Student: The target is a PDZ domain-containing protein from Flavobacteriales: MNNELPQFKVTLGIMPNYADTKDGMLIDGVSENRPAALAGIRAGDVLTRIGSCEVTEIYSYMNCLSKVNPGDELPITVLRDGEELTVNVKF
The starting antibody Fv, numbered sequentially along each chain, is: VH: QVQLQESGPGLVKPSETLSLTCSISGVLVDDLYHSWIRQSPGKGLEWIGYIWDRTKTNYNPSLKSRLTISVDTSKNQFSLKITSVTAADTAVYYCASSSNELHPLLHYWGQGTPVTVSS VL: EIVLTQSPATLSVSPGGRASLSCRASQSKISFLSWYQQKPGQAPRLVIYGVSHLATDISPRFSGSRSGTDFNLTISRMQSGDFAVYFCQQQSVRSSTFGQGTKLEIK

Backbone model:
């Protein structure tokens, strides 16, 4: 049976950038009071890791996010101004 | 079942503002990407833009200076305005929405509404 | 701006045959390409997203693929409902574009 578009159990509340640079996924926007914003993630950050899952662009981001369950607390790594930052995110 | 329906004037005079509304049922407008697309015999399908999280927009650069896309959560609607219209804006206008908040895929579509720009 | 060039403009295929439609991108930085089917008087319908993933309720006779900047939609065992106009669409940094379309008609 054909699959529907991906359904995810959680979201970060971000607007992904879809450029395929292989260097991580740029975050174009963040929604208030959602997991990313509450953890201090901002527009302009480049998402590189969710827990142990590497994020290089939109497809890997979707794959990583599909493994997360409601209530999980995971470290998320971003690049900000050339520096790695790791924050804990409650989903 | 999710349904989208375009509404608005089918005839708009040159230099005036084209204004359309998309009514959504079966899902809340709040957490999805909401897009406008138009189609004309001369230009095929043309992406106009989308809105996410009530205020975050991306617009087609060739139209950006004349566009506004907005959301009315109380009515579960989103809208399109194009100012200073010309004959080049004559098209069938579609609204579309994603099925999730991860990607602005054009999953749900309205039936389309023809708009003619003419005196 | 990323330009998507579809070819051929019109493709004639016998029922039961196999169609291959091309979409060529002007740049290699495309991370997300989708295909839509449109029948006369109807809105487009999503058939393939993310290059190769089937949309909801779409037959596995449809498949998508990529080689560099060339993207293909293949339809095997053509049925009457498959004759339509097909468009490719890309998402880029802050914009999206469509190809001009390929009309798939009965031979």
């Amino acid at each position: 049976m054909n699959n529907e578009l991906p359904q995810f159990k959680v979201t970060l509340g971000i607007m992904p950038n879809y450029a395929d640079t292989k260097d991580g996924m740029l975050i174009d926007g963040v929604s208030e009071n959602r997991p990313a914003a509450l953890a201090g993630i901002r527009a302009g950050d480049v998402l590189t890791r969710i827990g142990s899952c590497e994020v290089t662009e939109i497809y890997s981001y979707m794959n990583c996010l599909s493994k997360v369950n409601p209530g999980d607390e995971l470290p998320i790594t971003v690049l900000r101004d050339g520096e790695e930052l790791t924050v804990n995110v409650k989903f | 079942q999710v349904q989208l329906q375009e509404s608005g004037p089918g005839l708009v005079k040159p230099s005036e503002t084209l204004s359309l509304t998309c009514s959504i049922s079966g899902v809340l407008v709040d957490d999805l990407y909401h897009s406008w697309i138009r189609q004309s015999p001369g230009k095929g399908l043309e992406w106009i833009g989308y809105i996410w999280d009530r205020t975050k927009t991306n617009y087609n650069p060739s139209l950006k200076s004349r566009l506004t896309i907005s959301v009315d959560t109380s009515k579960n609607q989103f809208s399109l305005k194009i100012t200073s219209v010309t004959a080049a804006d004559t098209a069938v206008y579609y609204c579309a929405s994603s099925s999730n908040e991860l990607h602005p895929l054009l999953h749900y579509w309205g039936q389309g509404t023809p708009v003619t720009v003419s005196s | 701006e990323i330009v998507l060039t579809q070819s051929p403009a019109t493709l004639s295929v016998s029922p039961g045959g196999r169609a291959s439609l091309s979409c060529r991108a002007s740049q290699s930085k495309i991370s997300f390409l989708s295909w839509y089917q449109q029948k006369p008087g109807q809105a487009p319908r999503l058939v393939i997203y993310g290059v190769s993933h089937l949309a909801t309720d779409i037959s596995p006779r449809f498949s998508g693929s990529r080689s560099g900047t060339d993207f293909n939609l293949t339809i095997s065992r053509m049925q009457s409902g498959d004759f339509a106009v097909y468009f490719c669409q890309q998402q880029s940094v802050r914009s999206s574009t469509f190809g001009q379309g390929t009309k798939l008609e009965i031979k």

Tutor: All structures and binding changes here are computed predictions, not observations.

Student: Is predicted binding preserved, improved or reduced by VL F to M at position 32 and VL A to D at position 55?

Tutor: Preserved, so the starting design stays. VL F32 lies against the target's Y59, and the flexible methionine also reaches its Y18 and I58. VL position 55 stays peripheral. Touching more residues need not bring a gain.

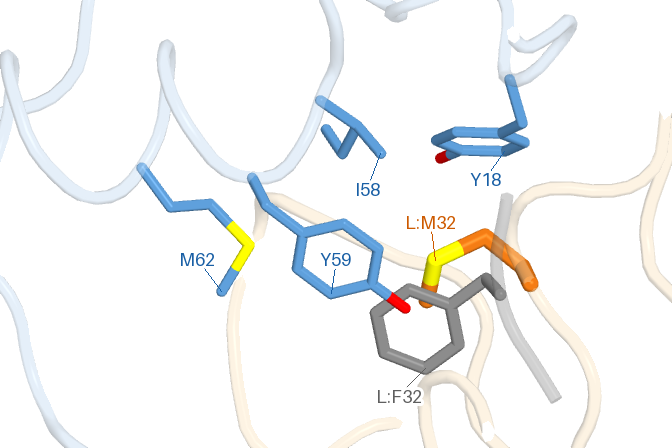
VL F to M at position 32 near Y18, I58, Y59 and M62, with the old side chain gray, the new one orange and target residues blue. These views use one predicted model apiece and draw its polar contacts as dashes; some don't hold up in repeat predictions, and the text doesn't count them.

Student: Would VH E to F at position 101 with VL V to A at position 93 make modelled binding better or worse?

Tutor: Neither. VH E101, in CDR-H3, loses its hydrogen bond to the target's T11 and salt bridge to R34, while VL position 93 remains marginal. New contacts, including VH Y33 bonding to the target's I14 backbone, may compensate.

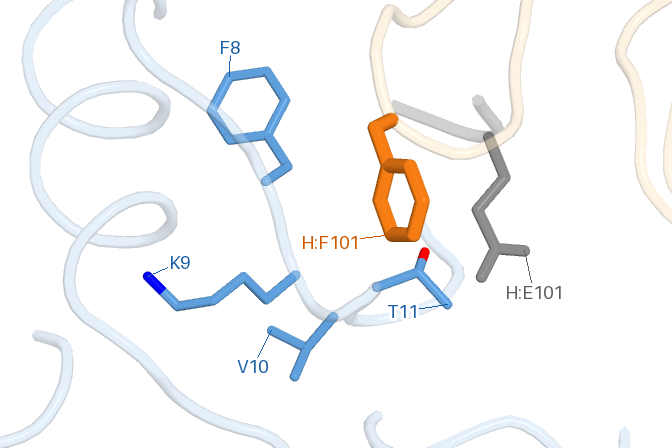
VH E to F at position 101 near the target's F8 and T11, with the old binder laid onto the new pose.

Student: What is predicted for VH Y to G at position 50, plus VL S to P at position 31, F to I at position 32 and G to T at position 50?

Tutor: Unchanged. VH position 50 loses only a faint contact. VL P31 gives up serine's hydrogen bonds and joins VL I32 against the target's Y18, while VL T50 meets Y59. The binder shifts, and VH E101 bonds to the target's L12–I14 backbone, perhaps offsetting the losses.

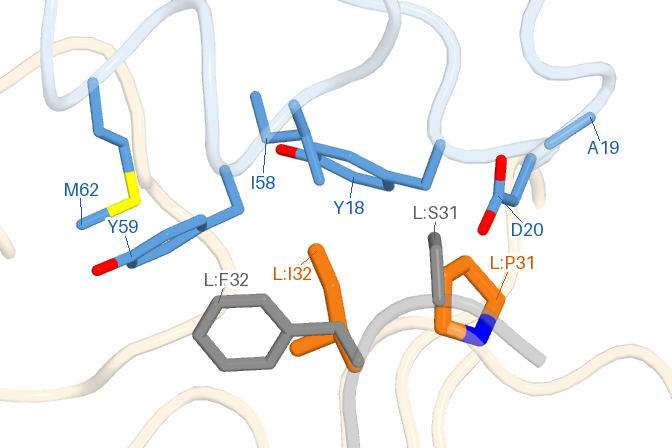
VL S to P at position 31 and F to I at position 32 near the target's Y18, D20 and Y59.

Student: How does predicted binding respond to VH E to S at position 101 and VL T to N at position 56?

Tutor: It is reduced. Serine keeps the hydrogen bond to the target's T11 but loses the R34 salt bridge. Asparagine still bonds to the target's L5 backbone but no longer rests on E4. Either loss could matter.

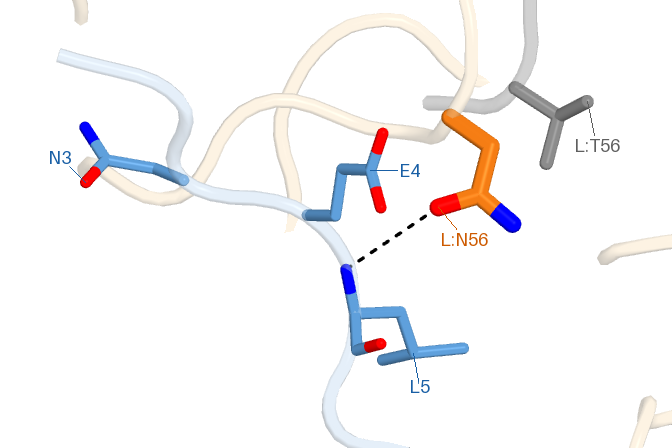
VL T to N at position 56 beside the target's N3, E4 and L5.

Student: Would VH Y to F at position 50 and VH S to D at position 99 be expected to help or hurt?

Tutor: Help, and this becomes the best design so far. VH Y50 only grazes the target's M15, whereas phenylalanine settles against it, plausibly because a nonpolar ring suits methionine. VH D99 has no lasting contact, and VH Y33 gains a bond to the target's I14 backbone. Neither substitution can take sole credit.

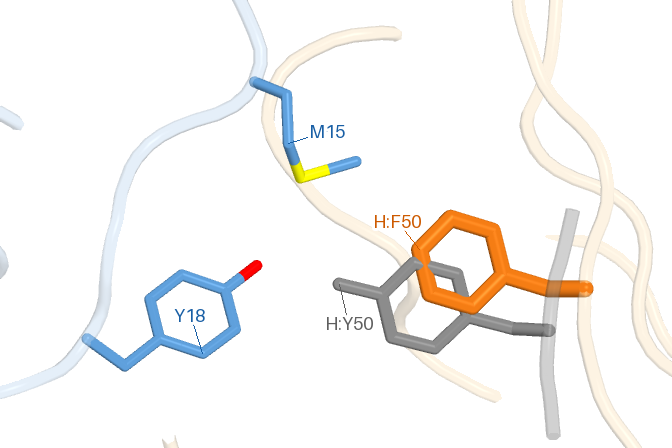
VH Y to F at position 50 near the target's M15 and Y18.

Student: What is the forecast for VL Y to F at position 49 and VL G to R at position 50?

Tutor: Decline. Either ring at VL position 49 contacts the target's L5. The VL G50 backbone hydrogen-bonds to the target's Y59, while arginine merely leans on it, which may be a poor trade.

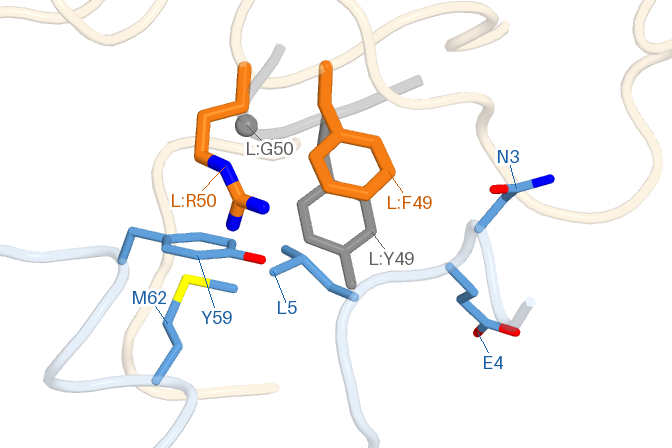
VL Y to F at position 49 and G to R at position 50 near the target's L5, Y59 and M62.

Student: Is predicted binding kept, raised or lowered by VH Y to H at position 33 and VH E to L at position 101?

Tutor: Lowered. Histidine loses tyrosine's bond to the target's I14 backbone and its contact with M15. Leucine finds the target's F8, Y61 and L65 but cannot replace glutamate's polar interactions. That hydrophobic gain apparently falls short.

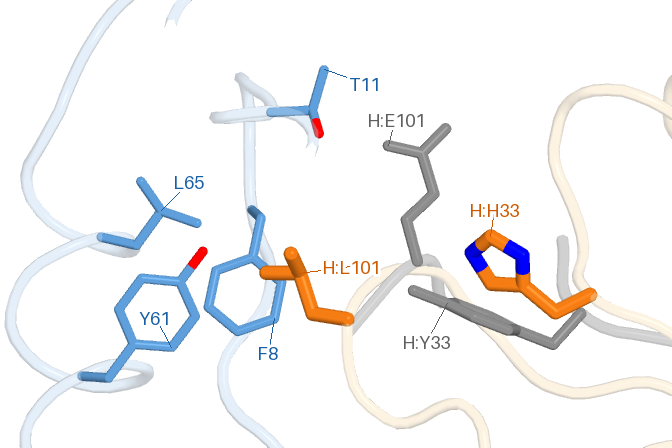
VH E to L at position 101 and Y to H at position 33, with the target's F8, T11, Y61 and L65 and the old binder laid onto the new pose.

Student: Would modelled binding be better or worse with VH W to F at position 52 and VH K to G at position 56?

Tutor: Neither. The smaller ring still covers the target's M15, G29 and V30, and adds I14 and S31. Glycine drops lysine's bond to the target's V30 backbone, but a new salt bridge from VH R54 to the target's E32 may make up for it.

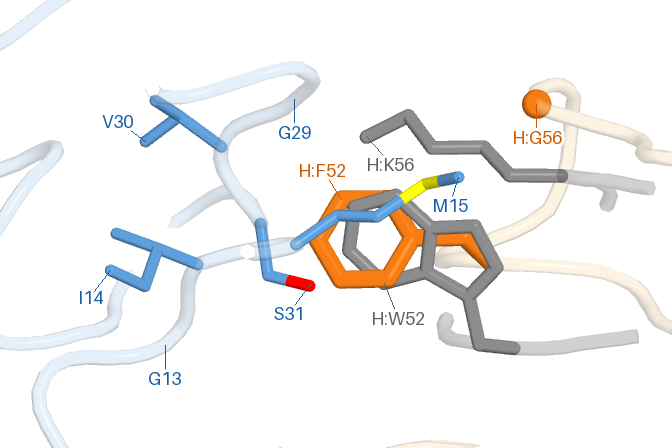
VH W to F at position 52 and K to G at position 56 near the target's M15, G29, V30 and S31.

Student: What verdict describes the prediction for VH E to D at position 101 and H to P at position 103, with VL Q to S at position 91 and S to D at position 92?

Tutor: Improvement, so all four carry forward. The shorter VH D101 trades the R34 salt bridge for hydrogen bonds to the target's L12, G13 and I14 backbone and to Y61. A carboxylate is well suited to accepting bonds from backbone amides. VH P103 keeps histidine's contact with the target's Y18 and adds I58 and M62. Neither new VL residue holds a contact, so the VH pair is the likelier cause.

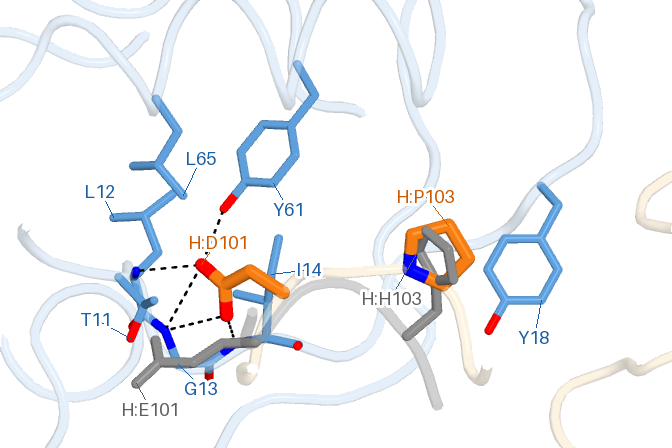
VH E to D at position 101 and H to P at position 103 near the target's T11–I14, Y18 and Y61, with the old binder laid onto the new pose.

Student: Do VH D to V at position 101 and VH H to M at position 107 preserve, improve or reduce predicted binding?

Tutor: They preserve it, and the best design so far stands. Valine loses aspartate's hydrogen bonds and sits against the target's L5, F8 and T11, while methionine keeps histidine's L5 contact. The binder repositions and forms hydrogen bonds elsewhere, which may cushion the loss.

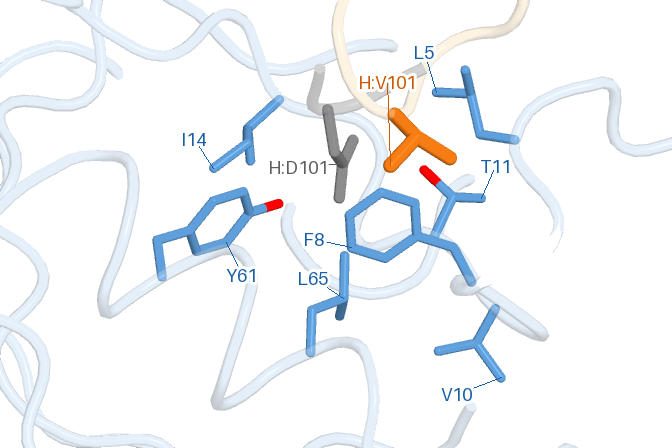
VH D to V at position 101 near the target's L5, F8, T11 and Y61.

Student: Would VH D to E at position 31 and VH D to R at position 101 be expected to strengthen or weaken binding?

Tutor: Weaken it. VH position 31 loses only a slight touch on the target's R34. Arginine, long and positive, bonds to the target's F8 backbone instead of L12–I14. The pose moves and VH P103 leaves the target's I58 and M62, suggesting a poor fit.

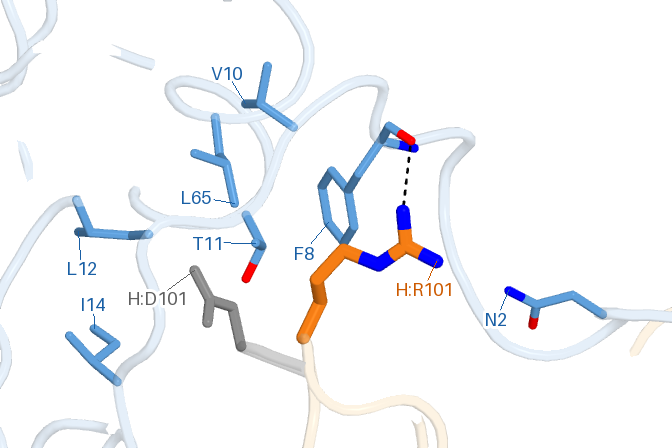
VH D to R at position 101 near the target's F8, T11, L12 and I14.

Student: Briefly, what is predicted for VH D to F at position 101 and VL F to W at position 32?

Tutor: A large decline, although tryptophan contacts the target's Y18, I58, Y59 and M62 more fully than its predecessor. VH F101 meets only the target's F8. Phenylalanine is tolerated in place of glutamate, so the cost probably reflects losing aspartate's bonds, though tryptophan may contribute.

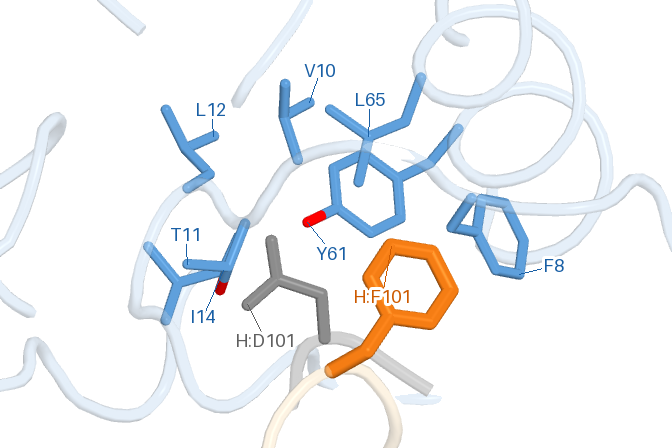
VH D to F at position 101 near the target's F8, L12, I14 and Y61.

Student: Does predicted binding hold, rise or fall with VH P to Y at position 103 and VL H to F at position 53?

Tutor: It falls. VL F53 adds the target's M62 to its Y59 contact, but VH Y103 leaves I58 and M62 for M15. The binder shifts, and VH L102, L105 and H107 all release the target's L5. Compact proline may seat this loop better.

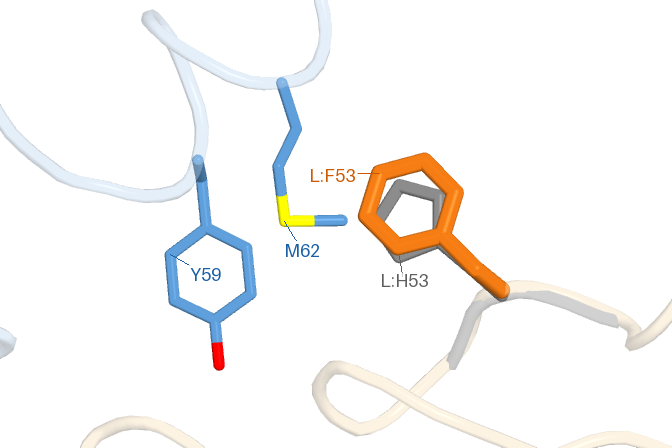
VL H to F at position 53 near the target's Y59 and M62, with the old binder laid onto the new pose.

Student: Would VH N to V at position 100 and VL V to S at position 93 make modelled binding worse or better?

Tutor: Better, making this the best design so far. Serine keeps valine's contacts with the target's M15 and D28, and its hydroxyl adds a hydrogen bond to D28. VH V100 only brushes the target's T11, where asparagine sits closer, but VH Y33 regains its bond to the I14 backbone. Either substitution could be responsible.

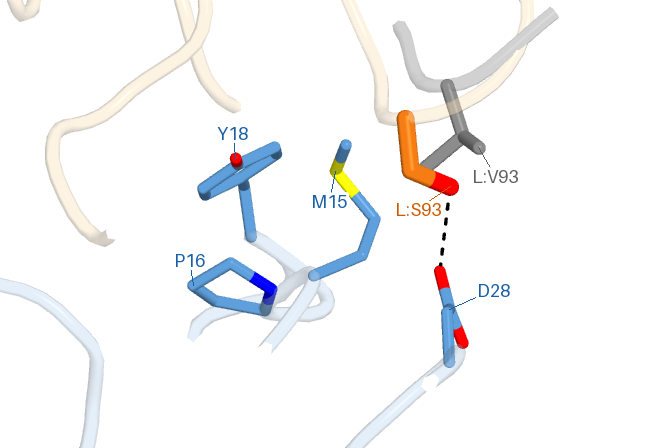
VL V to S at position 93 near the target's M15, P16, Y18 and D28.

Student: What is the short forecast for VH D to S at position 101 and P to M at position 104, with VL T to H at position 56 and S to L at position 93?

Tutor: A steep decline. VH S101 retains only the target's F8, VH M104 loses proline's contact with Y18, and VL L93 cannot hydrogen-bond to D28. VL H56 gains a bond to the target's E4, apparently too little against those losses.

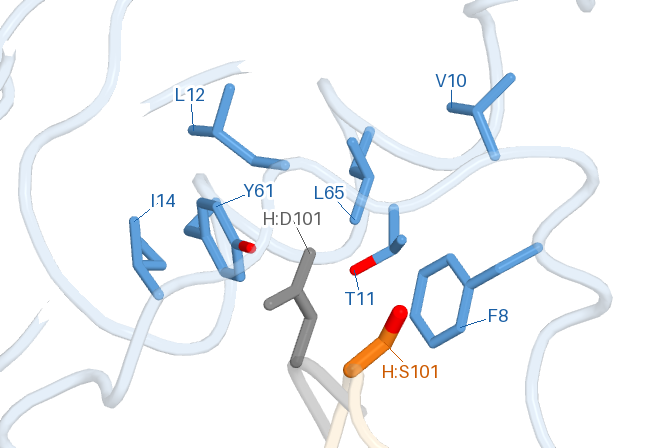
VH D to S at position 101 near the target's F8, L12, I14 and Y61.

Student: Is predicted binding preserved, improved or reduced by VH Y to V at position 33 and VH H to G at position 107?

Tutor: Reduced. Valine lacks the reach and hydroxyl to bond to the target's I14 backbone and only skims M15. Glycine gives up the target's L5, and the salt bridge from VH D31 to R34 also disappears. Both smaller residues seem to leave useful surface uncovered.

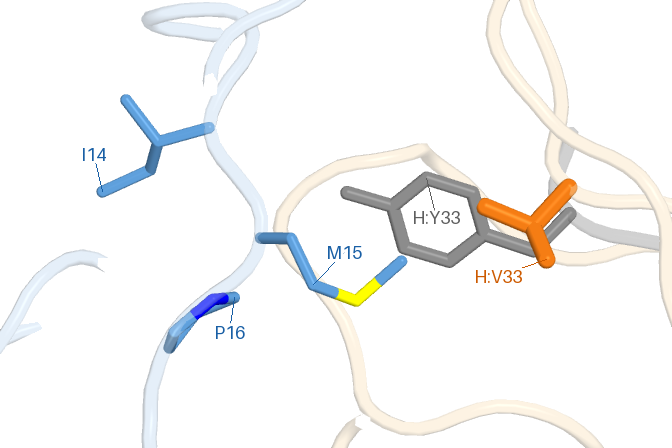
VH Y to V at position 33 near the target's I14, M15 and P16.

Student: Would VH F to Y at position 50 and VH L to F at position 102 be expected to help or hurt?

Tutor: Hurt, by a lot. Tyrosine still contacts the target's M15. VH F102 exchanges the target's P6 for Y61, while neighbouring VH D101 loses F8 and L65 and VH P103 loses I58. The ring may crowd the loop, though restoring the hydroxyl at VH position 50 could also cost something.

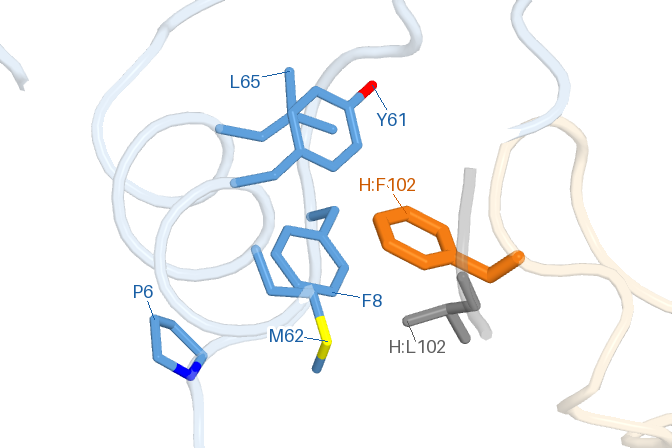
VH L to F at position 102 among the target's P6, F8, Y61, M62 and L65.

Student: Which design comes out best overall?

Tutor: The variant carrying VH F50, D99, V100, D101 and P103 with VL S91, D92 and S93. It is predicted to bind far better than the start: VH: QVQLQESGPGLVKPSETLSLTCSISGVLVDDLYHSWIRQSPGKGLEWIGFIWDRTKTNYNPSLKSRLTISVDTSKNQFSLKITSVTAADTAVYYCASSDVDLPPLLHYWGQGTPVTVSS VL: EIVLTQSPATLSVSPGGRASLSCRASQSKISFLSWYQQKPGQAPRLVIYGVSHLATDISPRFSGSRSGTDFNLTISRMQSGDFAVYFCQQSDSRSSTFGQGTKLEIK

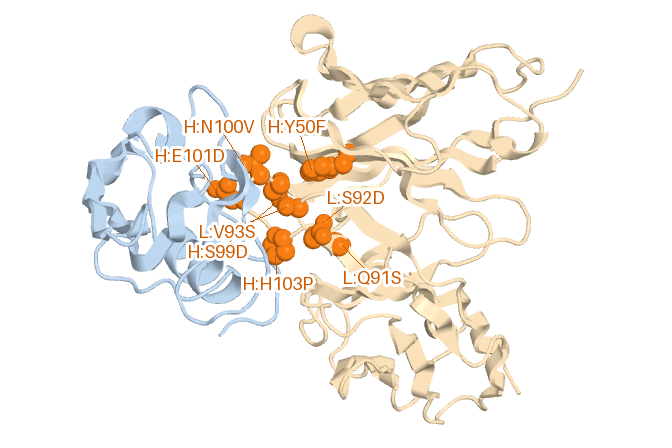
The final complex, with the target pale blue, the binder pale orange and side chains that differ from the start as orange spheres.

Student: What does this target want from a binder?

Tutor: The predictions favor aspartate at VH position 101, bonding to the target's L12–I14 backbone and Y61. Beside it, they favor compact nonpolar residues: VH L102 against the target's F8 and M62, and prolines at VH positions 103 and 104 against Y18. VH L105 and H107 cover the target's L5.

Around the target's M15, they favor aromatic rings at VH positions 33, 50 and 52, with tyrosine at 33 also reaching the I14 backbone. A small hydrogen-bond donor at VL position 93 suits the target's D28.

They disfavor arginine, phenylalanine or serine in place of VH D101, although valine is tolerated in a shifted pose. They also disfavor rings bulkier than the residues at VH positions 102 and 103, and smaller residues at VH position 33. Since the substitutions always come in combinations, each of these preferences is an inference.